The site on this DUF493 domain-containing protein posed a problem of mixed chemistry. Its largely helical surface scattered hydrophobic side chains among polar and charged ones, many of them acidic, so a binder had to cover the greasy parts without stranding charges away from water. The binder was a 113-residue nanobody.

Target sequence: MTKNNGSNGKSNLFKKQGPSQPVDMQGQNLKFPVTFNLKAVMTGTRFDDDNKQDIVSVFMKLDIAYTYLDKKISKNGTYTSFTYKVTLGSKNQMYKMYEELRTIENLKFAL

Starting nanobody: EVQLVESGGGVVQPGGSLRLSCVASRIGYTLDVIAWYRQTPGNQRDWLATINKRGRTVYADSVKGRFTVSRDNAKNTVYLQMNSLRPEDTALYYCRDTWKKYWGQGTLVTVSS

Folding the sequences together gives this model.
């Protein structure tokens, strides 16, 4: 029982990495560079290109590598989420990315 | 405080071309991520294109293939080259430094016979 355990439960791939959950900044578990799917959930009636431009401007400002993956609209049309695959090279870049995303007026949250 | 100054607008016939310029009002301020927008009366501003410090660009689908954003870092200037202009391109055009969140006064482009 002891042979496998400690390490299998401690990799960054365990609980938090399975489904597309937000990155948890536990410090010792996160190694850079990191690649994950970022979901930005937007509100309001702005056109998709405007919403995407605001998100992409953060990536372009911070020189973050990204690929657009997907758009989903909530059942009632209240929210639109945009999913981007992003690669972050450092903890500082990650903190700056989320800080800048928070400045987007109609962004509800990013995971 | 930094303001951005747009120039190069004017009257042009359909099918014509114009090149807009975007500069900073303060000497020593280096343009960062610059986005171009346009606005017609009674409508919200439409994003057109964005360029970063390294020259990476992204375009709205509505102008892809007709508009090109570029920069000359030696002149600290960003340009919008607009080709194959149509009457619906008539608008007030703005550049914006996304880092500073300020708008300029805009430059008017009128496309008419």
């Amino acid at each position: 029982m002891t042979k496998n355990n400690g390490s299998n439960g401690k990799s960054n791939l365990f609980k938090k990495q399975g489904p597309s959950q937000p990155v948890d900044m536990q410090g010792q578990n996160l190694k850079f560079p990191v690649t994950f799917n970022l979901k930005a959930v937007m509100t309001g009636t702005r056109f998709d290109d405007d919403n995407k431009q605001d998100i992409v401007s953060v990536f372009m400002k911070l020189d973050i590598a990204y690929t657009y993956l997907d758009k989903k609209i909530s059942k009632n049309g209240t929210y639109t989420s945009f999913t981007y695959k992003v690669t972050l090279g450092s903890k500082n870049q990650m903190y700056k990315m989320y800080e800048e995303l928070r400045t987007i007026e109609n962004l509800k949250f990013a995971l | 405080e930094v303001q951005l100054v747009e120039s190069g607008g004017g009257v042009v016939q359909p099918g014509g071309s114009l090149r807009l310029s975007c500069v900073a009002s303060r000497i020593g301020y280096t343009l960062d991520v610059i986005a171009w927008y346009r606005q017609t009366p009674g409508n919200q501003r439409d994003w057109l294109a964005t360029i970063n410090k390294r020259g990476r660009t992204v375009y709205a689908d509505s102008v892809k293939g007709r508009f090109t954003v570029s920069r000359d870092n030696a002149k600290n200037t960003v340009y919008l080259q607009m080709n194959s202009l149509r009457p619906e391109d008539t608008a007030l055009y703005y550049c914006r430094d996304t880092w500073k969140k300020y708008w300029g006064q805009g430059t008017l482009v009128t496309v008419s016979s």

All structures and binding changes here were computed, not measured. Residues are numbered sequentially along each chain, not by an antibody scheme.

At the start, the binder's CDR2 gathered around target M60, its framework residues Y37 and W47 met target Q53, and its V33 and W99 lay against target K61. Each variant was built on and compared with the best design so far, the parent sequence.

## Variant 1: N52Q

Binder N52, in CDR2, lay against target M60 and hydrogen-bonded to its backbone. With N52Q, binding was expected to decrease, and the parent sequence stayed. The variant could not be placed on the target with confidence. Glutamine keeps the amide, but its extra methylene probably overshot a backbone partner with little freedom to move.

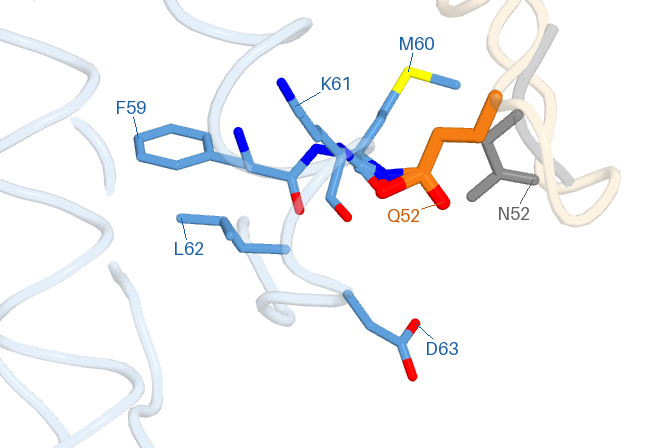
N52Q near target F59, M60, K61, L62 and D63, with the old side chain gray, the new one orange and target residues blue. Here and below, any dashes link polar atoms that lie close in one sampled model; some don't hold up in repeat predictions, and the text doesn't count them.

## Variant 2: A35V and V58I

Two replacements came together, A35V in CDR1 and V58I in CDR2. The alanine had just grazed target Q53, while the valine rested on target M60. Predicted binding was judged better, and both were carried forward.

Binder V35 brushed target Q53 and S57, and binder I58 lightly met target Q53, V56, M60 and Y66, although binder W99 lost its packing against target K61. The added carbon may have filled the interface more evenly, but neither replacement could be credited alone.

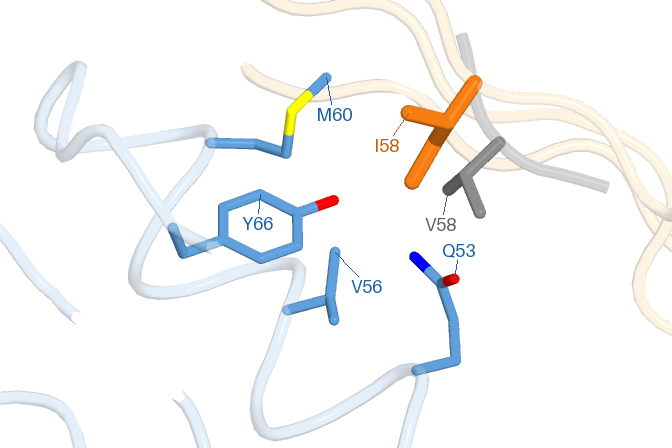
V58I beside target Q53, V56, M60 and Y66.

## Variant 3: R56K

In CDR2, binder R56 lay against target M60 and Y66 and hydrogen-bonded to the backbone of target I64. The modelled interaction benefited from R56K, which joined the parent sequence. Lysine kept only the M60 contact, while binder W99 regained target K61. Perhaps the slimmer cation let the binder settle better, though the local contacts did not explain the gain.

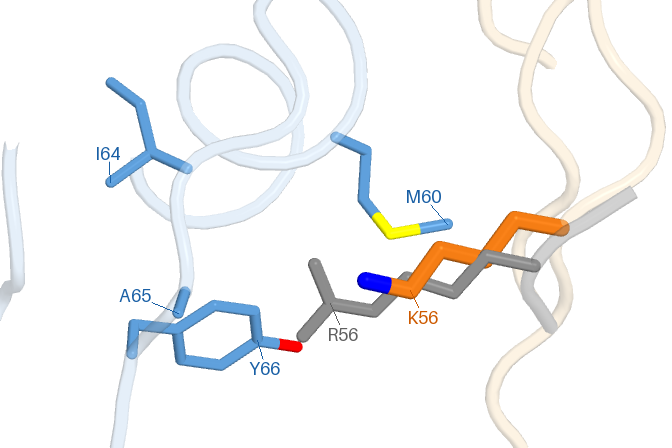
R56K with target M60, I64, A65 and Y66.

## Variant 4: T98S

Binder T98, in CDR3, sat against target S57. For T98S, predicted affinity fell, so threonine was retained. Serine hydrogen-bonded to S57, and binder D32 gained packing against target K61. In this setting, those gains apparently did not repay the loss of threonine's methyl group.

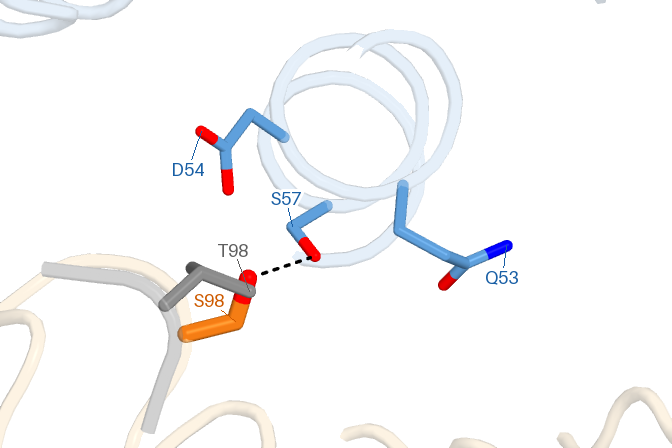
T98S near target Q53, D54 and S57.

## Variant 5: D32E

Binder D32, in CDR1, formed a salt bridge with target K61, and D32E lengthened it without changing its charge. Predicted affinity went down sharply, and the replacement was dropped. No reliable binding arrangement emerged. Charge alone seemed insufficient, probably because the carboxylate also had to sit at the right distance from the loop.

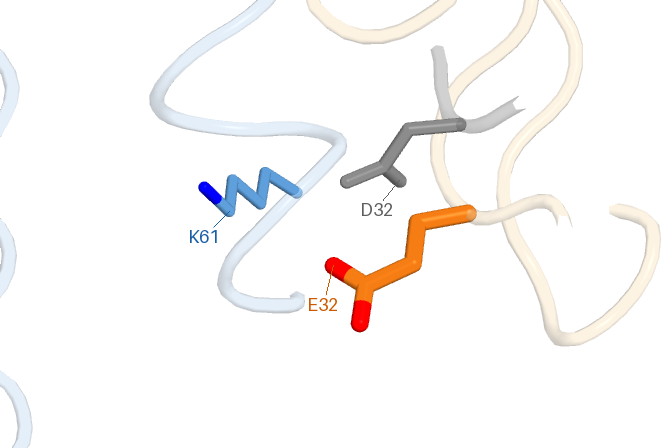
D32E beside target K61.

## Variant 6: D32T

D32T exchanged the same partner of target K61 for a short, neutral, branched residue. A large impairment of computed binding followed, and aspartate stayed. The complex was too uncertain to read contacts from, but a hydroxyl was presumably a poor substitute for a carboxylate opposite lysine.

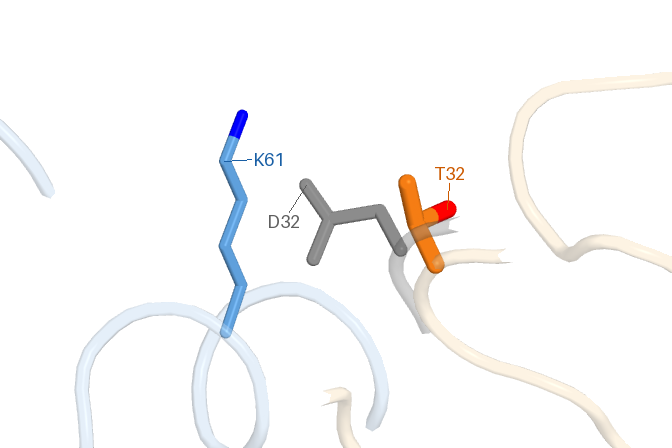
D32T with target K61.

## Variant 7: I58S

Binder I58 rested on target M60. Once I58S put a small polar residue there, binding was expected to decrease greatly, and isoleucine was kept. The variant found no dependable placement. Serine probably removed hydrophobic cover from the methionine that either valine or isoleucine could supply.

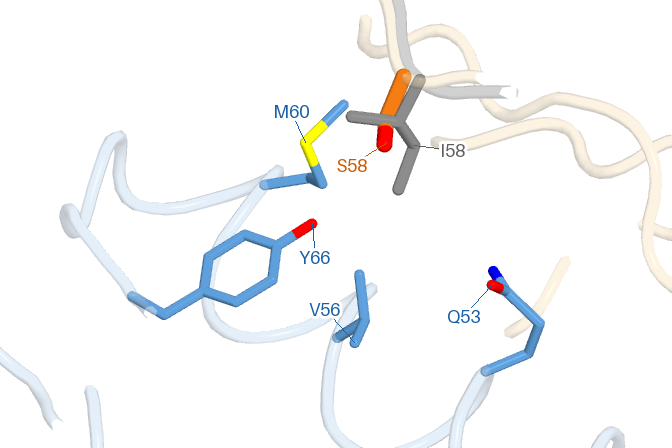
I58S among target Q53, V56, M60 and Y66.

## Variant 8: V35F

Binder V35 only skimmed target Q53 and S57, and V35F introduced an aromatic ring there. Its predicted binding was judged worse, leaving valine in place. Phenylalanine packed against both residues, but binder W47 and T50 lost their hydrogen bonds to target Q53, and binder K56 left target M60. The ring seemed to gain its own contacts by displacing those of its neighbours.

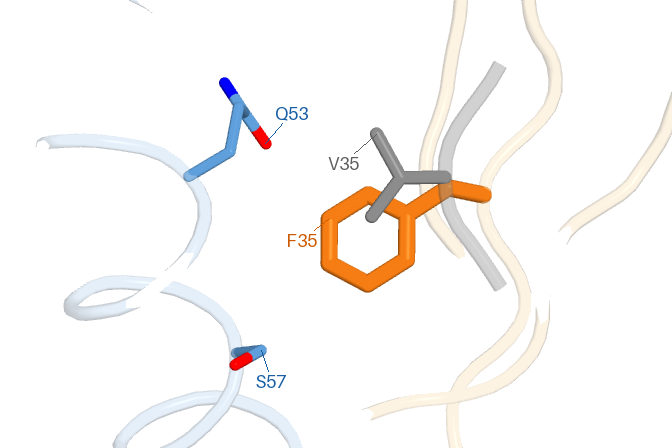
V35F next to target Q53 and S57.

## Variant 9: T50S

Binder T50, in CDR2, hydrogen-bonded to target Q53 and leaned on target M60. The modelled interaction was essentially unaffected by T50S, and the parent sequence stood. Serine made only glancing contact with either residue, while binder D32 gained packing against target K61. Threonine's contacts may have been dispensable because other binder residues also engaged Q53 and M60.

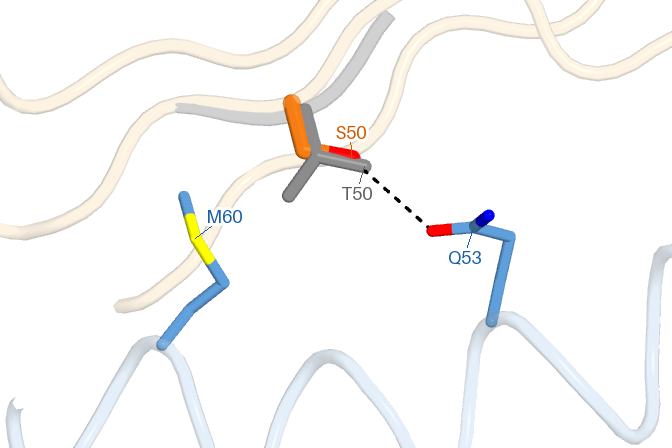
T50S with target Q53 and M60.

## Variant 10: D32G

D32G removed the binder side chain that paired with target K61. Predicted affinity fell steeply, and the variant, which had no trustworthy docked structure, was set aside. With glutamate, threonine and glycine all faring badly, the simplest reading was that this position needed both aspartate's charge and its short reach.

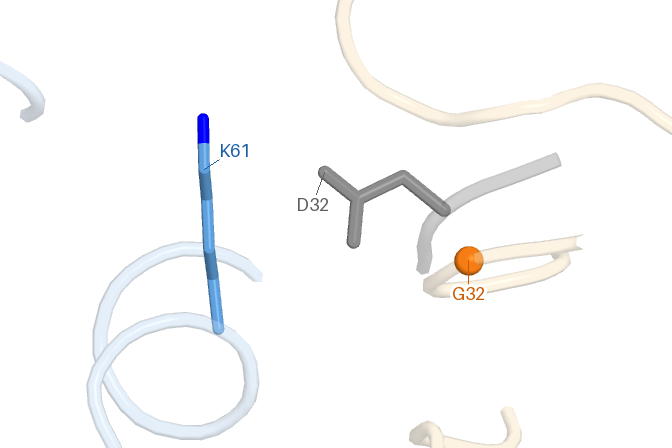
D32G near target K61.

## Variant 11: R54H

Binder R54, in CDR2, made a salt bridge with target D63, a loop residue. Predicted affinity for R54H went down, so arginine remained. Histidine still reached D63, but through a hydrogen bond. Being mostly uncharged at neutral pH, it probably offered the carboxylate less than arginine had.

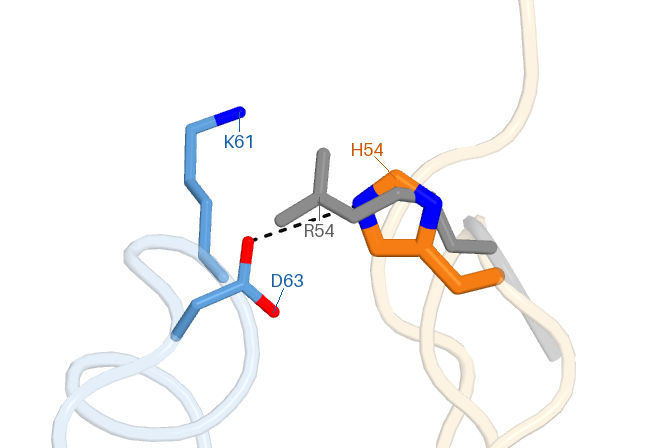
R54H beside target K61 and D63.

## Variant 12: W99M

Binder W99, in CDR3, lay against target V58 and K61, and W99M traded its rigid indole for a flexible thioether chain. A large enhancement of computed binding followed, and this became the parent sequence.

Methionine kept both contacts and added target S57. Farther away, binder Y37 now packed against target D50, and binder R45 against target F47 and D50. A pliable side chain likely followed the helix surface more closely, letting the framework close onto the target as well.

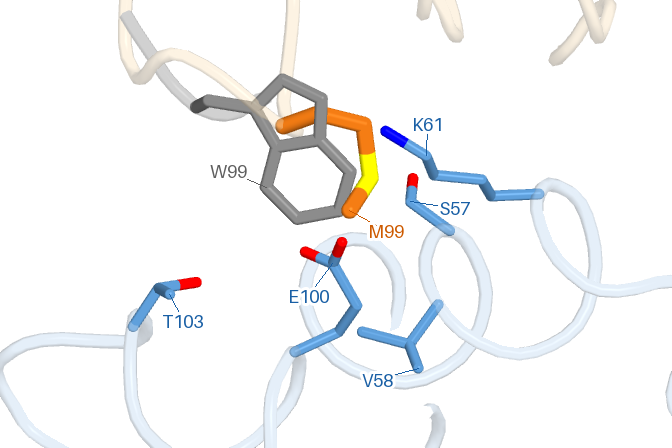
W99M among target S57, V58, K61, E100 and T103.

## Variant 13: T98H

In the new parent sequence, binder T98 both touched and hydrogen-bonded to target S57. With T98H, binding was expected to decrease, and the replacement was not kept. Histidine preserved the packing without the hydrogen bond. Binder N52 gained a hydrogen bond to target D63, but binder V35, Y37 and R45 lost packing against target Q53, D50 and F47, respectively. The ring may have propped that side of the interface open.

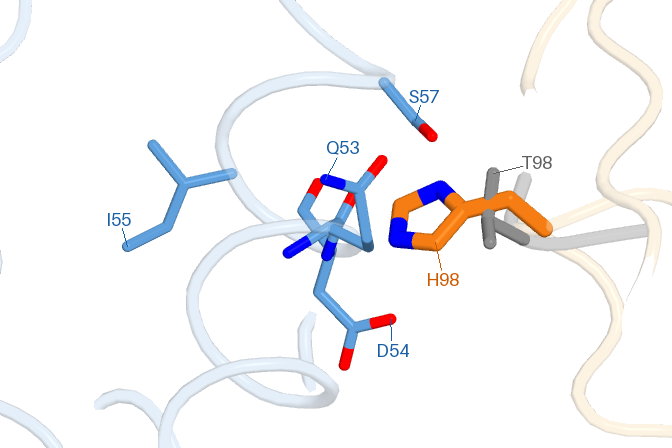
T98H near target Q53, D54, I55 and S57.

## Variant 14: T30I

Binder T30, in CDR1, had no persistent contact with the target. Predicted binding for T30I was judged about equivalent, and the parent sequence was unchanged. Isoleucine found no lasting partner either, so the position probably lay too far out for its chemistry to matter.

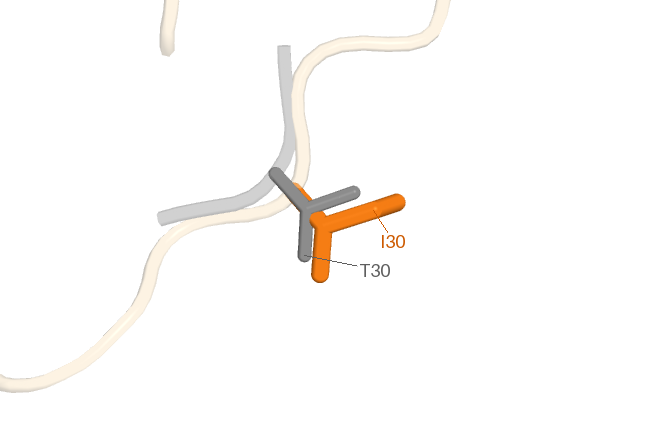
T30I, with no target residue close enough to be drawn.

## Variant 15: T98S

T98S was tried again, now beside binder M99, with the threonine packed against and hydrogen-bonded to target S57. The modelled interaction benefited, and serine was carried forward. It kept the hydrogen bond, while binder K101 gained one to target T103 and binder R45 lost its packing against target D50.

The parent sequence differed from that of variant 4 only at position 99, so the preference at 98 appeared to depend on its neighbour. Beside methionine, shedding the methyl group may have allowed CDR3 to settle in a way that tryptophan had prevented.

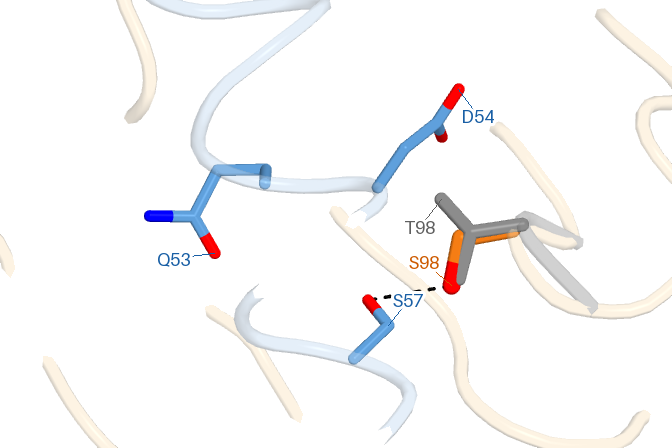
T98S with target Q53, D54 and S57.

## Variant 16: S98E

S98E put a longer, acidic side chain in place of the binder hydroxyl that bonded to target S57. Predicted affinity fell far below that of the parent sequence, and serine stayed. Glutamate lay against S57 without the hydrogen bond and brought its charge close to target D54.

Binder V33, W47 and R54 gained contacts, and binder D46 moved away from the like-charged target D49, but binder Y37 and R45 lost their packing against target D50 and F47. Repulsion from D54, compounded by bulk, was the likely cause.

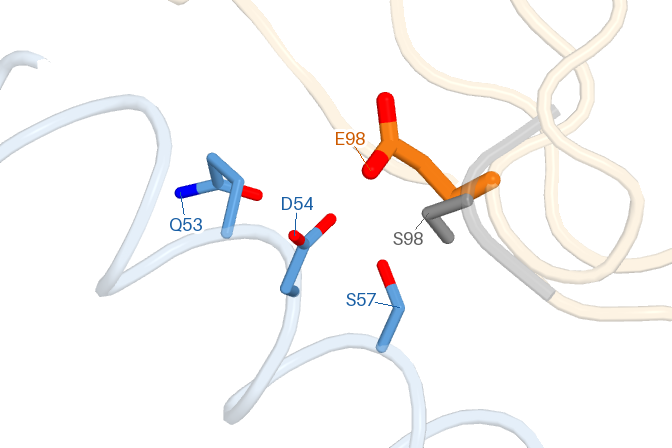
S98E beside target Q53, D54 and S57.

## Variant 17: M99F

Binder M99 nestled against target S57, V58, K61 and E100. Predicted affinity for M99F went down, and methionine was retained. Phenylalanine kept all those contacts except E100. Binder W47 gained a hydrogen bond to target Q53, binder K101 formed a salt bridge with target E105, and binder R96 drew away from target R46.

However, binder Y37 and R45 again lost their packing against target D50 and F47. Tryptophan had lacked those framework contacts too, suggesting that a rigid ring at 99 hindered the fit that methionine allowed.

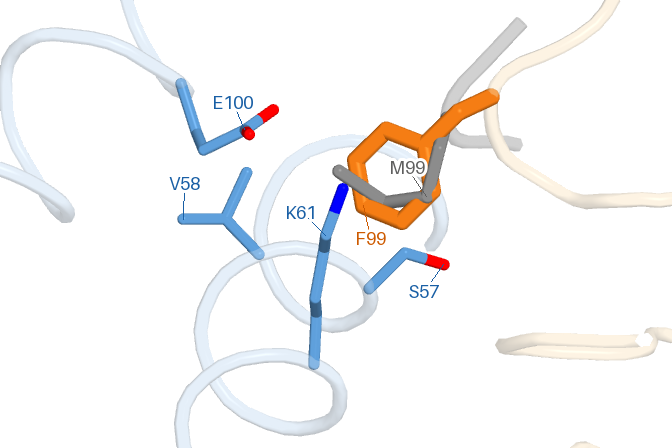
M99F among target S57, V58, K61 and E100.

## The resulting design and the target's preferences

The best design was variant 15, carrying A35V, R56K, V58I, T98S and W99M. Its predicted binding was far better than that of the starting nanobody, and its interface was modelled with confidence.

Final sequence: EVQLVESGGGVVQPGGSLRLSCVASRIGYTLDVIVWYRQTPGNQRDWLATINKRGKTIYADSVKGRFTVSRDNAKNTVYLQMNSLRPEDTALYYCRDSMKKYWGQGTLVTVSS

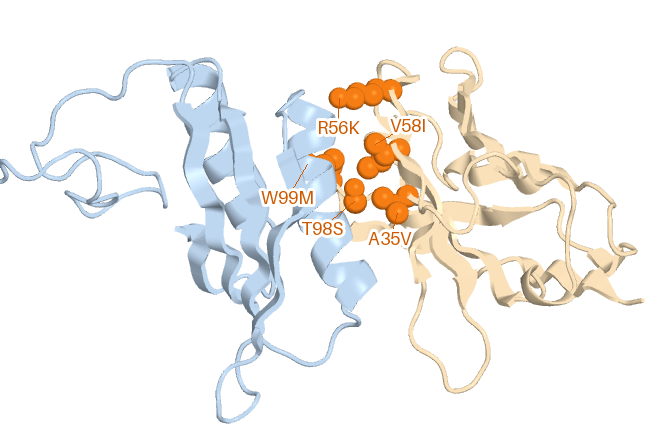
The whole final complex, with the target pale blue, the binder pale orange and the side chains that differ from the start as orange spheres.

The predictions favored a binder that covered target M60 and met the nearby charges with partners of suitable length. On the binder, that meant a hydrophobic residue such as isoleucine at 58, lysine over arginine at 56, and asparagine at 52 to reach the target backbone. Aspartate at 32 paired with target K61, and arginine at 54 with target D63.

Around target S57, they favored modest bulk: valine over phenylalanine at binder position 35, flexible methionine at 99, and a small hydroxyl residue at 98, with serine preferred only once methionine was beside it. Binder Y37, Q44, R45, W47 and W103 extended the interface across the target stretch from F47 to Q53, although these framework residues were never varied. Binder positions 30 and 50 each tolerated the one replacement tried.

The predictions disfavored lengthening binder residues 32 or 52, removing the charge at 32 or 54, and putting a small polar residue at 58. They also argued against rings at 35, 98 or 99, and strongly against an acid at 98, next to target D54.